# Minibinder designs against a Microbacterium transcriptional regulator

The target is a transcriptional regulator from an unclassified Microbacterium, possibly a single domain of it.

Target sequence: MSRAESTDPVARLNDTFAPSVAFGLMAVLNDGADLEVETLRRIFPGDADGLRDAIRRLEAQRFVVVDRRLLRATGGDWVRTTPKGRAAFAAHLAALREIAWADEG

Starting binder sequence: SIKLVLKKFLEFAEILLKSEDNSPEERALLREIAALMKRVIRDRSRNKADIREELKEIAKRMKKYSEYSDAGKAFYIFFYSIFFA

Predicted starting complex, target first:
Amino acid sequence: MSRAESTDPVARLNDTFAPSVAFGLMAVLNDGADLEVETLRRIFPGDADGLRDAIRRLEAQRFVVVDRRLLRATGGDWVRTTPKGRAAFAAHLAALREIAWADEG
Amino acid sequence: SIKLVLKKFLEFAEILLKSEDNSPEERALLREIAALMKRVIRDRSRNKADIREELKEIAKRMKKYSEYSDAGKAFYIFFYSIFFA
Repeated sequence: MSRAESTDPVARLNDTFAPSVAFGLMAVLNDGADLEVETLRRIFPGDADGLRDAIRRLEAQRFVVVDRRLLRATGGDWVRTTPKGRAAFAAHLAALREIAWADEG
Repeated sequence: SIKLVLKKFLEFAEILLKSEDNSPEERALLREIAALMKRVIRDRSRNKADIREELKEIAKRMKKYSEYSDAGKAFYIFFYSIFFA
């Protein structure tokens, strides 16, 4: 789907990043660092299902890559962003910036 | 609106507060950051200059928090990019 030249920044938000865990994952991984899922679980505690679901959604959009180690228990997988994911996140942040400074406080 | 976007950052601060890896110093900074964010969100002021000053106070604490971890650094970088860059 071609991205429209909409002037409405709300329309330019990416729903993939709406859940706070998904937003936080992209923020923590933004510089291209690999982080182990166990590390991410420590950063985002209290909802292992929510974290797993956020990683799955980001992977489905090809915003992250999950490197799976077959013989590892929980926390053996590694996650990093893709150029597509970083570009999508940057666009999302630009839309949030416009929303923040809109003349409706 | 600043308040709508700041609510997203408050949610992130509250997630970071749940981390078992926080030192007492990190936890205290995060609590202070969250409290300042809540004050801005709840303030009925329409003076953007006052809100910008409050955002600067938040950013100062977030910059100090950023010295503790990659998560803190990311939190600060994205807050700063939205509200100051």

All structures and outcomes here are computed, and none is measured in an experiment.

## Helix 4 and helix 1 around the target's Ala27 and Phe44

Tyrosine in place of the binder's Phe78 is predicted to be tolerated, ranking about level with the starting design. Phe78, on helix 4, rests against target Ala27, Asn30, Phe89 and Leu93. Tyrosine keeps the hydrophobic partners but loses Asn30, which suggests that the ring does the work and the hydroxyl adds little. The starting design remains the running best.

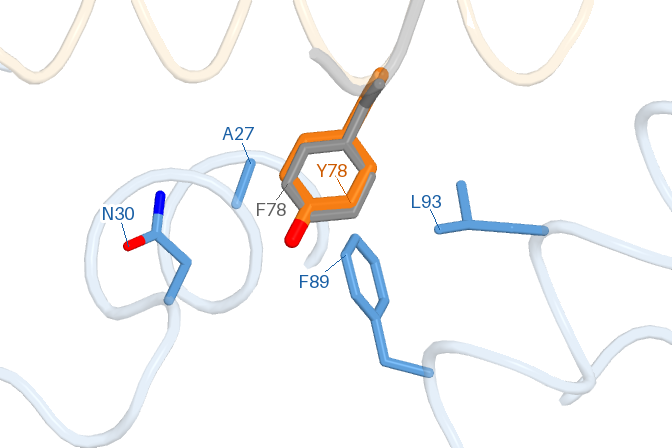
Tyrosine in place of Phe78 beside target Ala27, Asn30, Phe89 and Leu93, with the old side chain gray, the new one orange and target residues blue. Each close-up shows one of several predicted models, with close polar atoms joined by dashes; a bond that most other predictions lack is treated as absent in the text.

A design with aspartate in place of Glu11, alanine in place of Ile15 and valine in place of Ala85 is predicted to be damaging. On helix 1, Glu11 hydrogen-bonds to target Ser20 and Ile15 covers Ser20 and Phe44, while the terminal Ala85 only grazes Arg97. The variant has no reliable placement on the target. Shortening both helix 1 side chains may pull them out of reach, but the mutations cannot be judged separately, and none is kept.

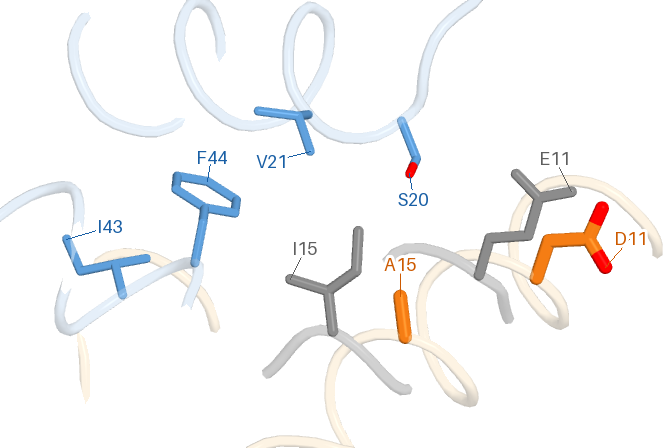
Alanine in place of Ile15 and aspartate in place of Glu11, with target Ser20, Val21, Ile43 and Phe44.

Isoleucine in place of Lys18, at the end of helix 1, is predicted to be tolerated. The lysine only brushes target Pro45, whereas isoleucine packs against it. The closer hydrophobic contact brings no clear gain, so the running best keeps its lysine.

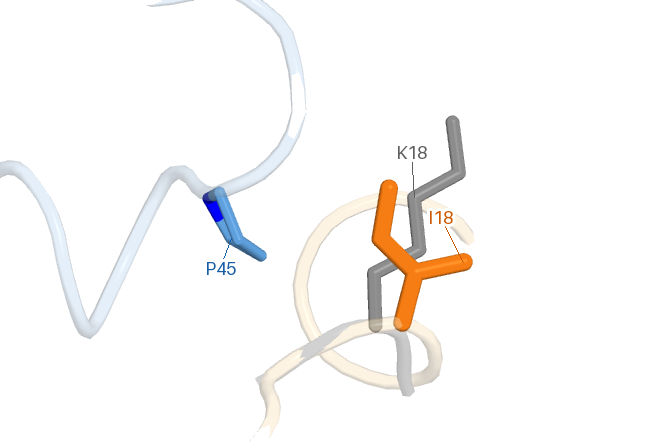
Isoleucine in place of Lys18, next to target Pro45.

## The surface from target Leu93 to Trp101

With tyrosine in place of Val5, the design is predicted to be severely damaging to the interface. Val5, early in helix 1, nestles among target Leu96, Ile99 and Ala100, and the tyrosine variant finds no dependable binding position. A large ring probably cannot fit where the compact valine sits, so valine stays.

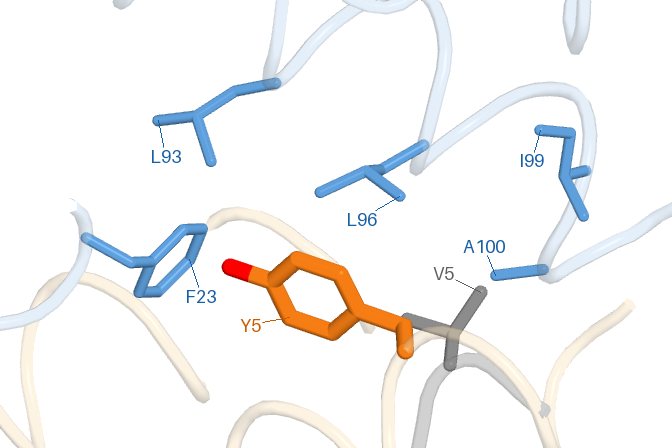
Tyrosine in place of Val5, with target Phe23, Leu93, Leu96, Ile99 and Ala100.

Pairing isoleucine in place of Ser1 with alanine in place of Ser81 is predicted to be highly damaging. Ser1 makes a backbone-to-backbone hydrogen bond with target Ile99, and Ser81 on helix 4 hardly reaches Arg97. The modelled complex becomes uncertain, and the old contacts do not explain why, since isoleucine offers the same backbone groups. Both serines are retained.

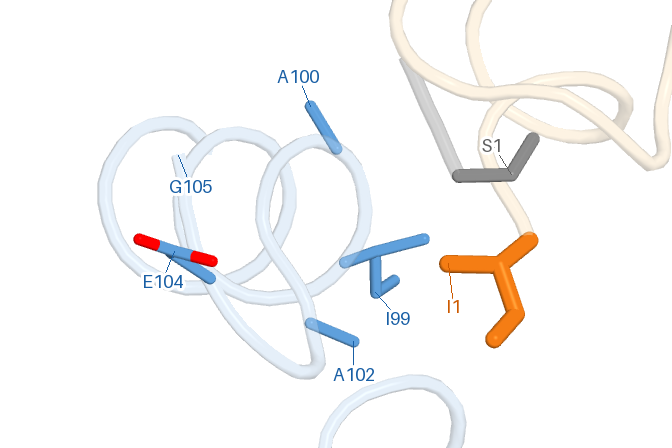
Isoleucine in place of Ser1, with target Ile99, Ala100, Ala102, Glu104 and Gly105.

The next design has glutamate in place of Val5, glutamine in place of Ile82 and isoleucine in place of Phe83, and the combination is predicted to be very damaging. On helix 4, Ile82 lies against target Leu93, Leu96 and Arg97, with a hydrogen bond to Trp101 involving the backbone, and Phe83 covers Ala100 and Trp101. No convincing arrangement remains. Polar groups on a largely hydrophobic surface are a plausible cause, though losing the ring may also matter. The set is dropped.

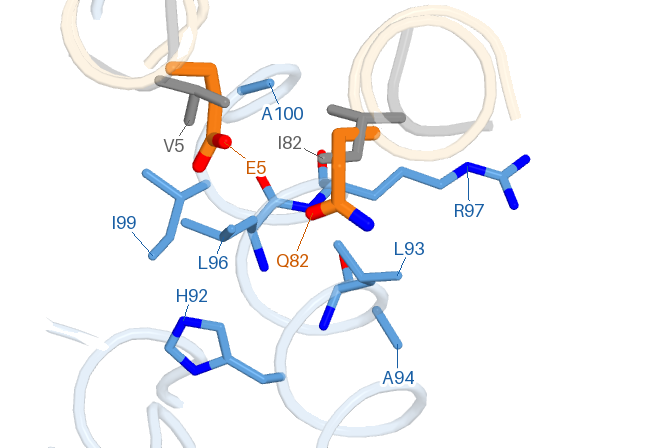
Glutamine in place of Ile82 and glutamate in place of Val5, laid onto the earlier design's pose, with target His92, Leu93, Ala94, Leu96, Arg97, Ile99 and Ala100.

Histidine in place of Val5, together with methionine in place of Ile82, is predicted to be strongly damaging. The original residues both pack against target Leu96, and their replacements leave the binder without a trustworthy position. Histidine is bulkier and more polar than valine, while methionine is hydrophobic but longer and more flexible than isoleucine. Either could spoil a close fit, and neither is adopted.

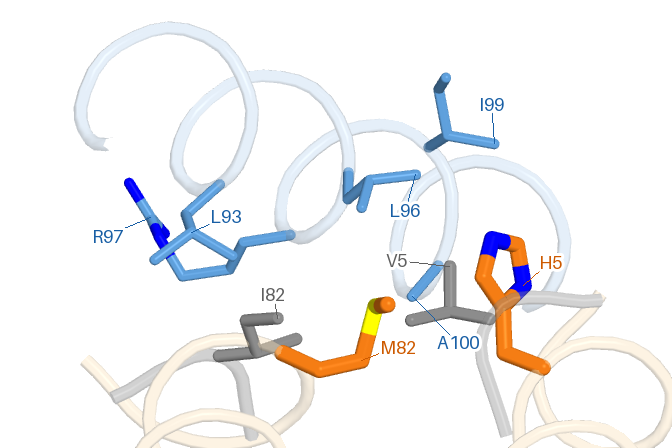
Methionine in place of Ile82 and histidine in place of Val5, with target Leu93, Leu96, Arg97, Ile99 and Ala100.

On its own, glutamate in place of Ile82 is predicted to be severely damaging. The packing against target Leu93, Leu96 and Arg97 gives way to an unresolved complex. Arg97 might seem a partner for an acid, but the cost of burying a charge beside the leucines probably dominates. The running best is unchanged.

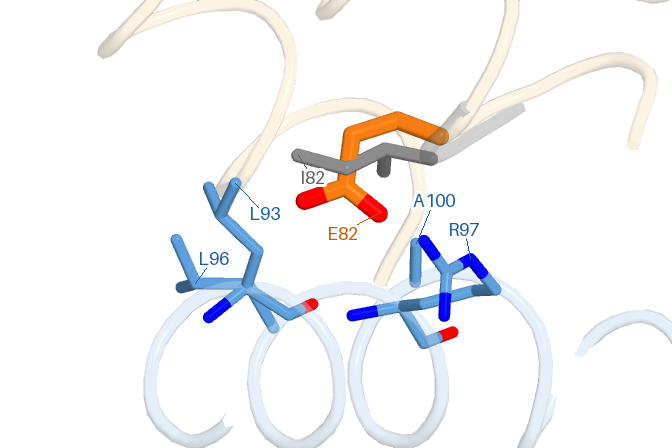
Glutamate in place of Ile82, with target Leu93, Leu96, Arg97 and Ala100.

A design combining glutamine in place of Lys18 and phenylalanine in place of Arg52 is predicted to be tolerated. Glutamine settles against target Pro45, closer than the lysine. On helix 3, however, Arg52 packs against target Trp101, and phenylalanine only skims it. The changes may offset each other or may both matter little, and neither is carried forward.

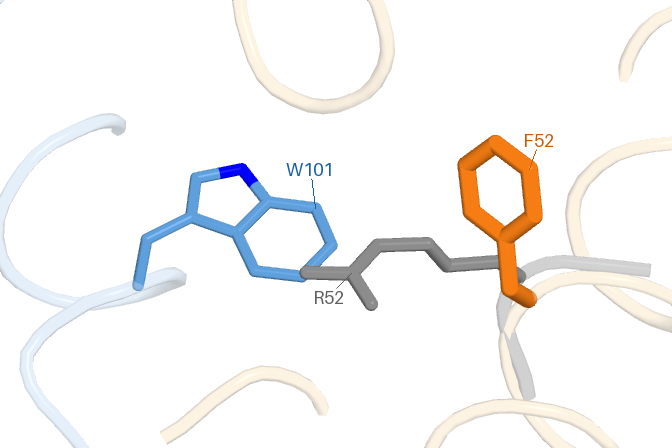
Phenylalanine in place of Arg52, beside target Trp101.

Aspartate in place of Val5 is predicted to be highly damaging. Valine's contacts with target Leu96, Ile99 and Ala100 are replaced by no credible binding mode. Aspartate is close to valine in size, so its charge is the likely problem. Taken with the tyrosine result, this suggests that position 5 needs to be both small and nonpolar, and valine stays.

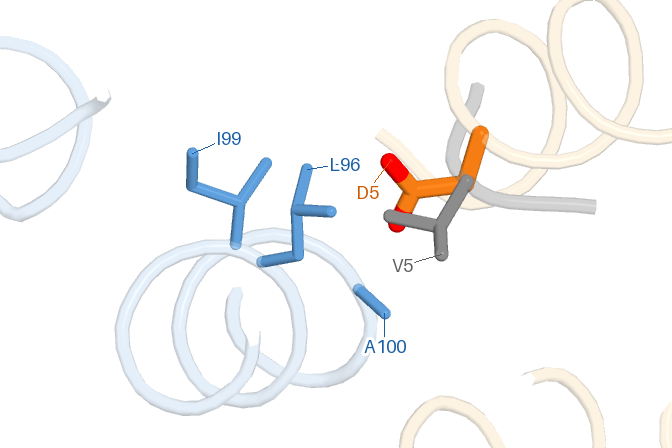
Aspartate in place of Val5, with target Leu96, Ile99 and Ala100.

Valine in place of Ile82 is predicted to be advantageous, and this design becomes the running best. Valine keeps the packing against target Leu93, Leu96 and Arg97, while the backbone hydrogen bond shifts from Trp101 to Arg97. Elsewhere, binder Phe9 now meets target Phe23, Ile15 meets Val21, and Glu20 meets Pro45. Trimming a methyl group while staying branched and hydrophobic may let the whole binder seat more closely.

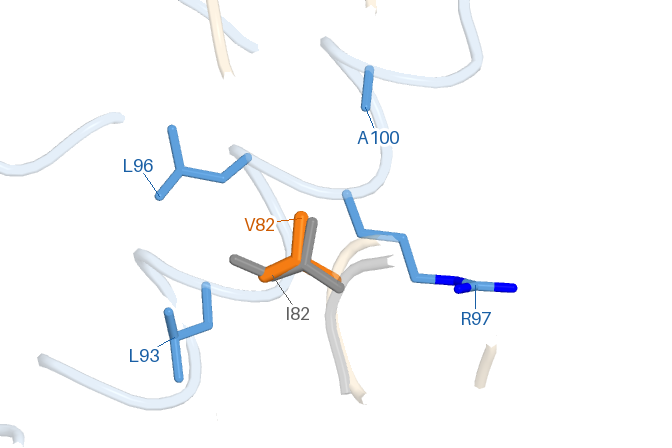
Valine in place of Ile82, with target Leu93, Leu96, Arg97 and Ala100.

## The binder's termini and the target's tail

Glutamine in place of Lys18, asparagine in place of Phe83 and lysine in place of Ala85 are together predicted to be damaging. In the running best, Lys18 packs against target Pro45, Phe83 packs against Ala100 and has a backbone hydrogen bond with Trp101, and Ala85 has one with Arg97. All these fade to glancing contacts. Binder Ala74 gains target Val28, but Ile15 loses Val21 and Glu20 loses Pro45. Since Gln18 appears in an earlier tolerated design, the C-terminal mutations are the likelier cause. None is kept.

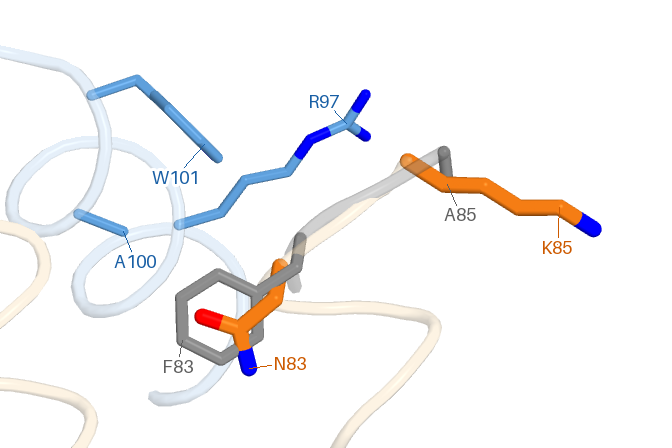
Asparagine in place of Phe83 and lysine in place of Ala85, with target Arg97, Ala100 and Trp101.

Leucine in place of Ile2, combined with proline in place of Leu16, is predicted to be very damaging. Ile2 packs against target Trp101 and hydrogen-bonds backbone to backbone with Ala100, whereas Leu16 scarcely meets Ile43. The variant cannot be placed with confidence. Proline lacks the amide hydrogen a helix relies on and may distort helix 1, although the leucine is not cleared of a role. Both are discarded.

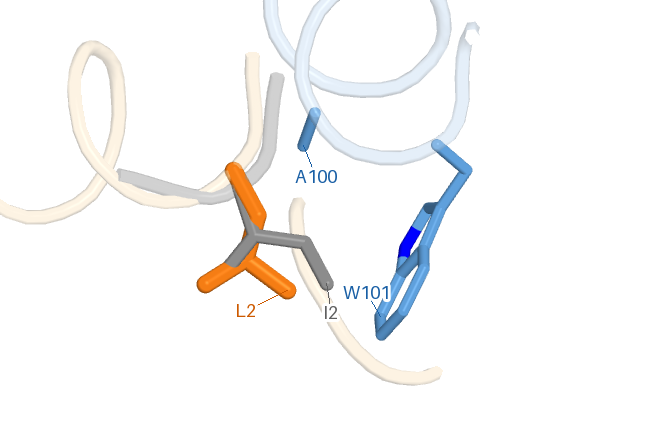
Leucine in place of Ile2, with target Ala100 and Trp101.

With arginine in place of Lys48, proline in place of Ala71 and serine in place of Ala85, the design is predicted to be advantageous and takes over as the running best. On helix 3, Lys48 forms a salt bridge with target Asp103, which arginine exchanges for packing against Trp101. On helix 4, Ala71 only grazes target Val28, while proline packs against Val28 and Ile43. Ser85 preserves the backbone hydrogen bond with Arg97. Binder Lys8 and Phe12 gain target Phe23, although Phe12 loses Phe44 and Ile15 loses Val21. Added nonpolar contact may explain the gain, but no single mutation can be credited.

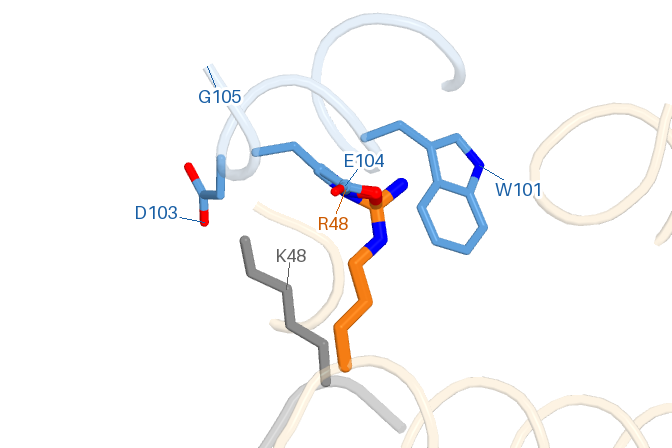
Arginine in place of Lys48, with target Trp101, Asp103, Glu104 and Gly105.

## The flanks of helices 4 and 1

Arginine in place of Tyr80 is predicted to be tolerated. Neither side chain holds a steady contact with the target, which probably explains why this helix 4 position accepts such different chemistry. Binder Phe12 loses target Phe23 with little consequence, and the running best keeps tyrosine.

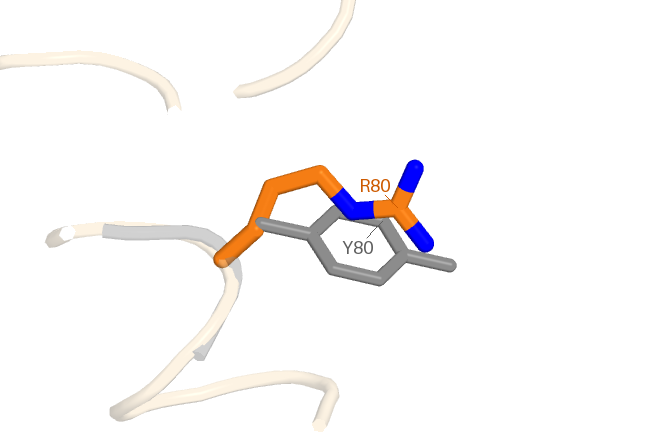
Arginine in place of Tyr80, with no target residue close enough to be drawn.

A design with glutamate in place of Lys18 and leucine in place of Phe75 is predicted to be advantageous, becoming the running best. Glutamate packs against target Pro45 just as lysine does, and position 75 on helix 4 has no lasting target contact in either form. Binder Ile15 regains target Val21, and Ser85 adds a hydrogen bond to Arg97. The mutated residues' own contacts do not explain the improvement, which may reflect overall charge or the binder's internal packing.

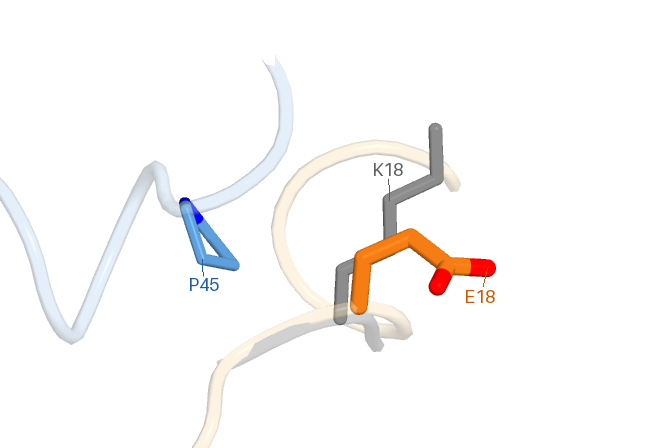
Glutamate in place of Lys18, next to target Pro45.

Glutamate in place of Ser81 is predicted to be tolerated. The serine's backbone hydrogen bond with target Arg97 disappears, and glutamate only brushes Leu93 and Arg97 without forming a salt bridge. Binder Phe12 gains target Val28 and Phe83 gains a backbone hydrogen bond with Trp101, while Lys8 loses Phe23. These shifts appear to balance, and serine stays.

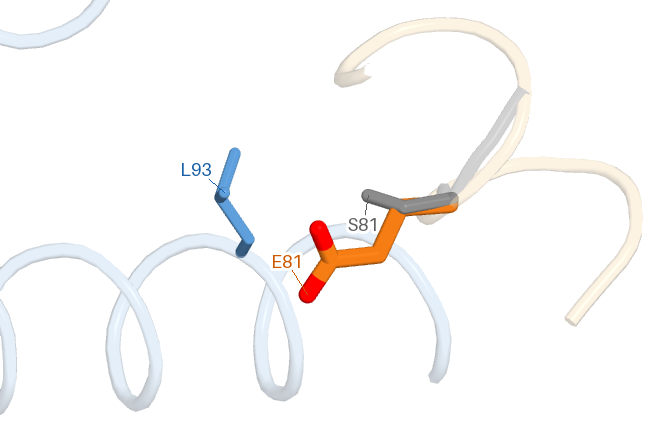
Glutamate in place of Ser81, beside target Leu93.

Arginine in place of Lys8, leucine in place of Ile15 and alanine in place of Ile51 are jointly predicted to be advantageous, and all enter the running best. Lys8 on helix 1 hydrogen-bonds to the backbone of target Ala18 and packs against Phe23. Arginine bonds to the backbones of both Phe17 and Ala18 and packs against Ala18, a role that suits its broad, hydrogen-donating guanidinium group. Leu15 keeps the contacts with target Ser20, Val21 and Phe44, and position 51 on helix 3 has no steady contact before or after. Binder Phe83 gains a backbone hydrogen bond with target Trp101, while Glu11 loses its bond to Ser20. Arg8 is a plausible contributor, though it is not tested alone.

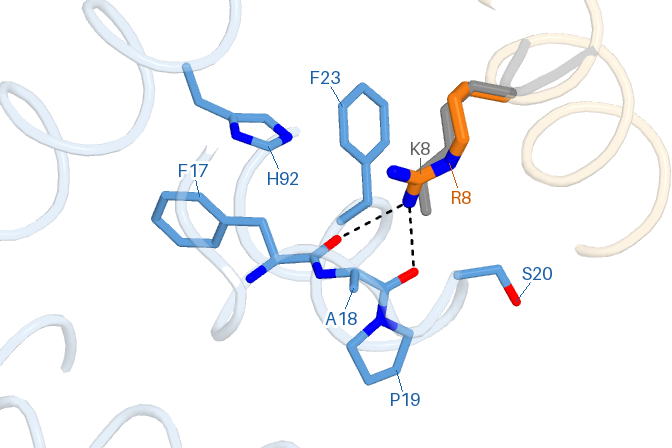
Arginine in place of Lys8, with target Phe17, Ala18, Pro19, Ser20, Phe23 and His92.

## The interface as a whole

This last design is the best overall, ranking far above the start with a confidently predicted interface. It carries Arg8, Leu15, Glu18, Arg48, Ala51, Pro71, Leu75, Val82 and Ser85.

Final binder sequence: SIKLVLKRFLEFAELLLESEDNSPEERALLREIAALMKRVIRDRSRNRADAREELKEIAKRMKKYSEYSDPGKALYIFFYSVFFS

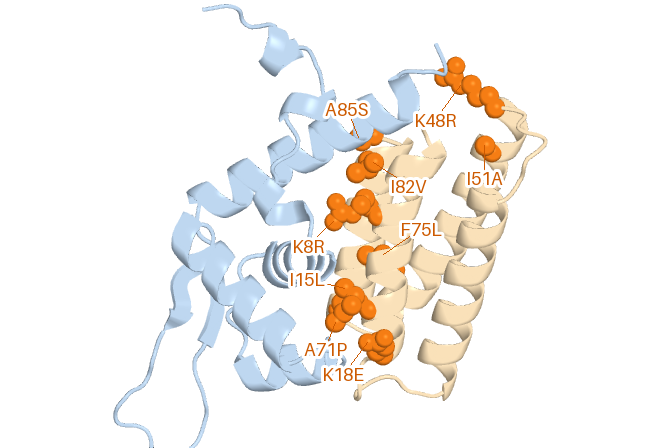
The final complex, with the target pale blue, the binder pale orange and side chains that differ from the start as orange spheres.

The predictions favor compact, branched hydrophobic residues around target Leu96, with valine at binder positions 5 and 82. They also favor an aromatic ring at 78 against target Ala27, Phe89 and Leu93. The best design adds Phe9 and Phe12 over target Phe23, Leu15 against Val21 and Phe44, and Pro71 against Ile43, while Ile2, Arg52, Leu55 and Phe83 gather around Trp101. These are supported by their modelled contacts rather than by isolated mutations.

Polar anchors surround this packing. Binder Arg8 bonds to the target backbone at Phe17 and Ala18, Asp21 pairs with target Arg42, and Arg48 now pairs with target Glu104. Both binder termini make backbone hydrogen bonds along the target's Arg97 to Trp101 stretch. Positions 18 and 80 accept varied side chains, and 81 accepts glutamate.

Above all, the predictions argue against bulk or negative charge at position 5 and against an acid at 82. On the weaker evidence of combined mutations, they also discourage proline within helix 1, shorter side chains at 11 and 15, altering Ser1, and giving up the ring at 83.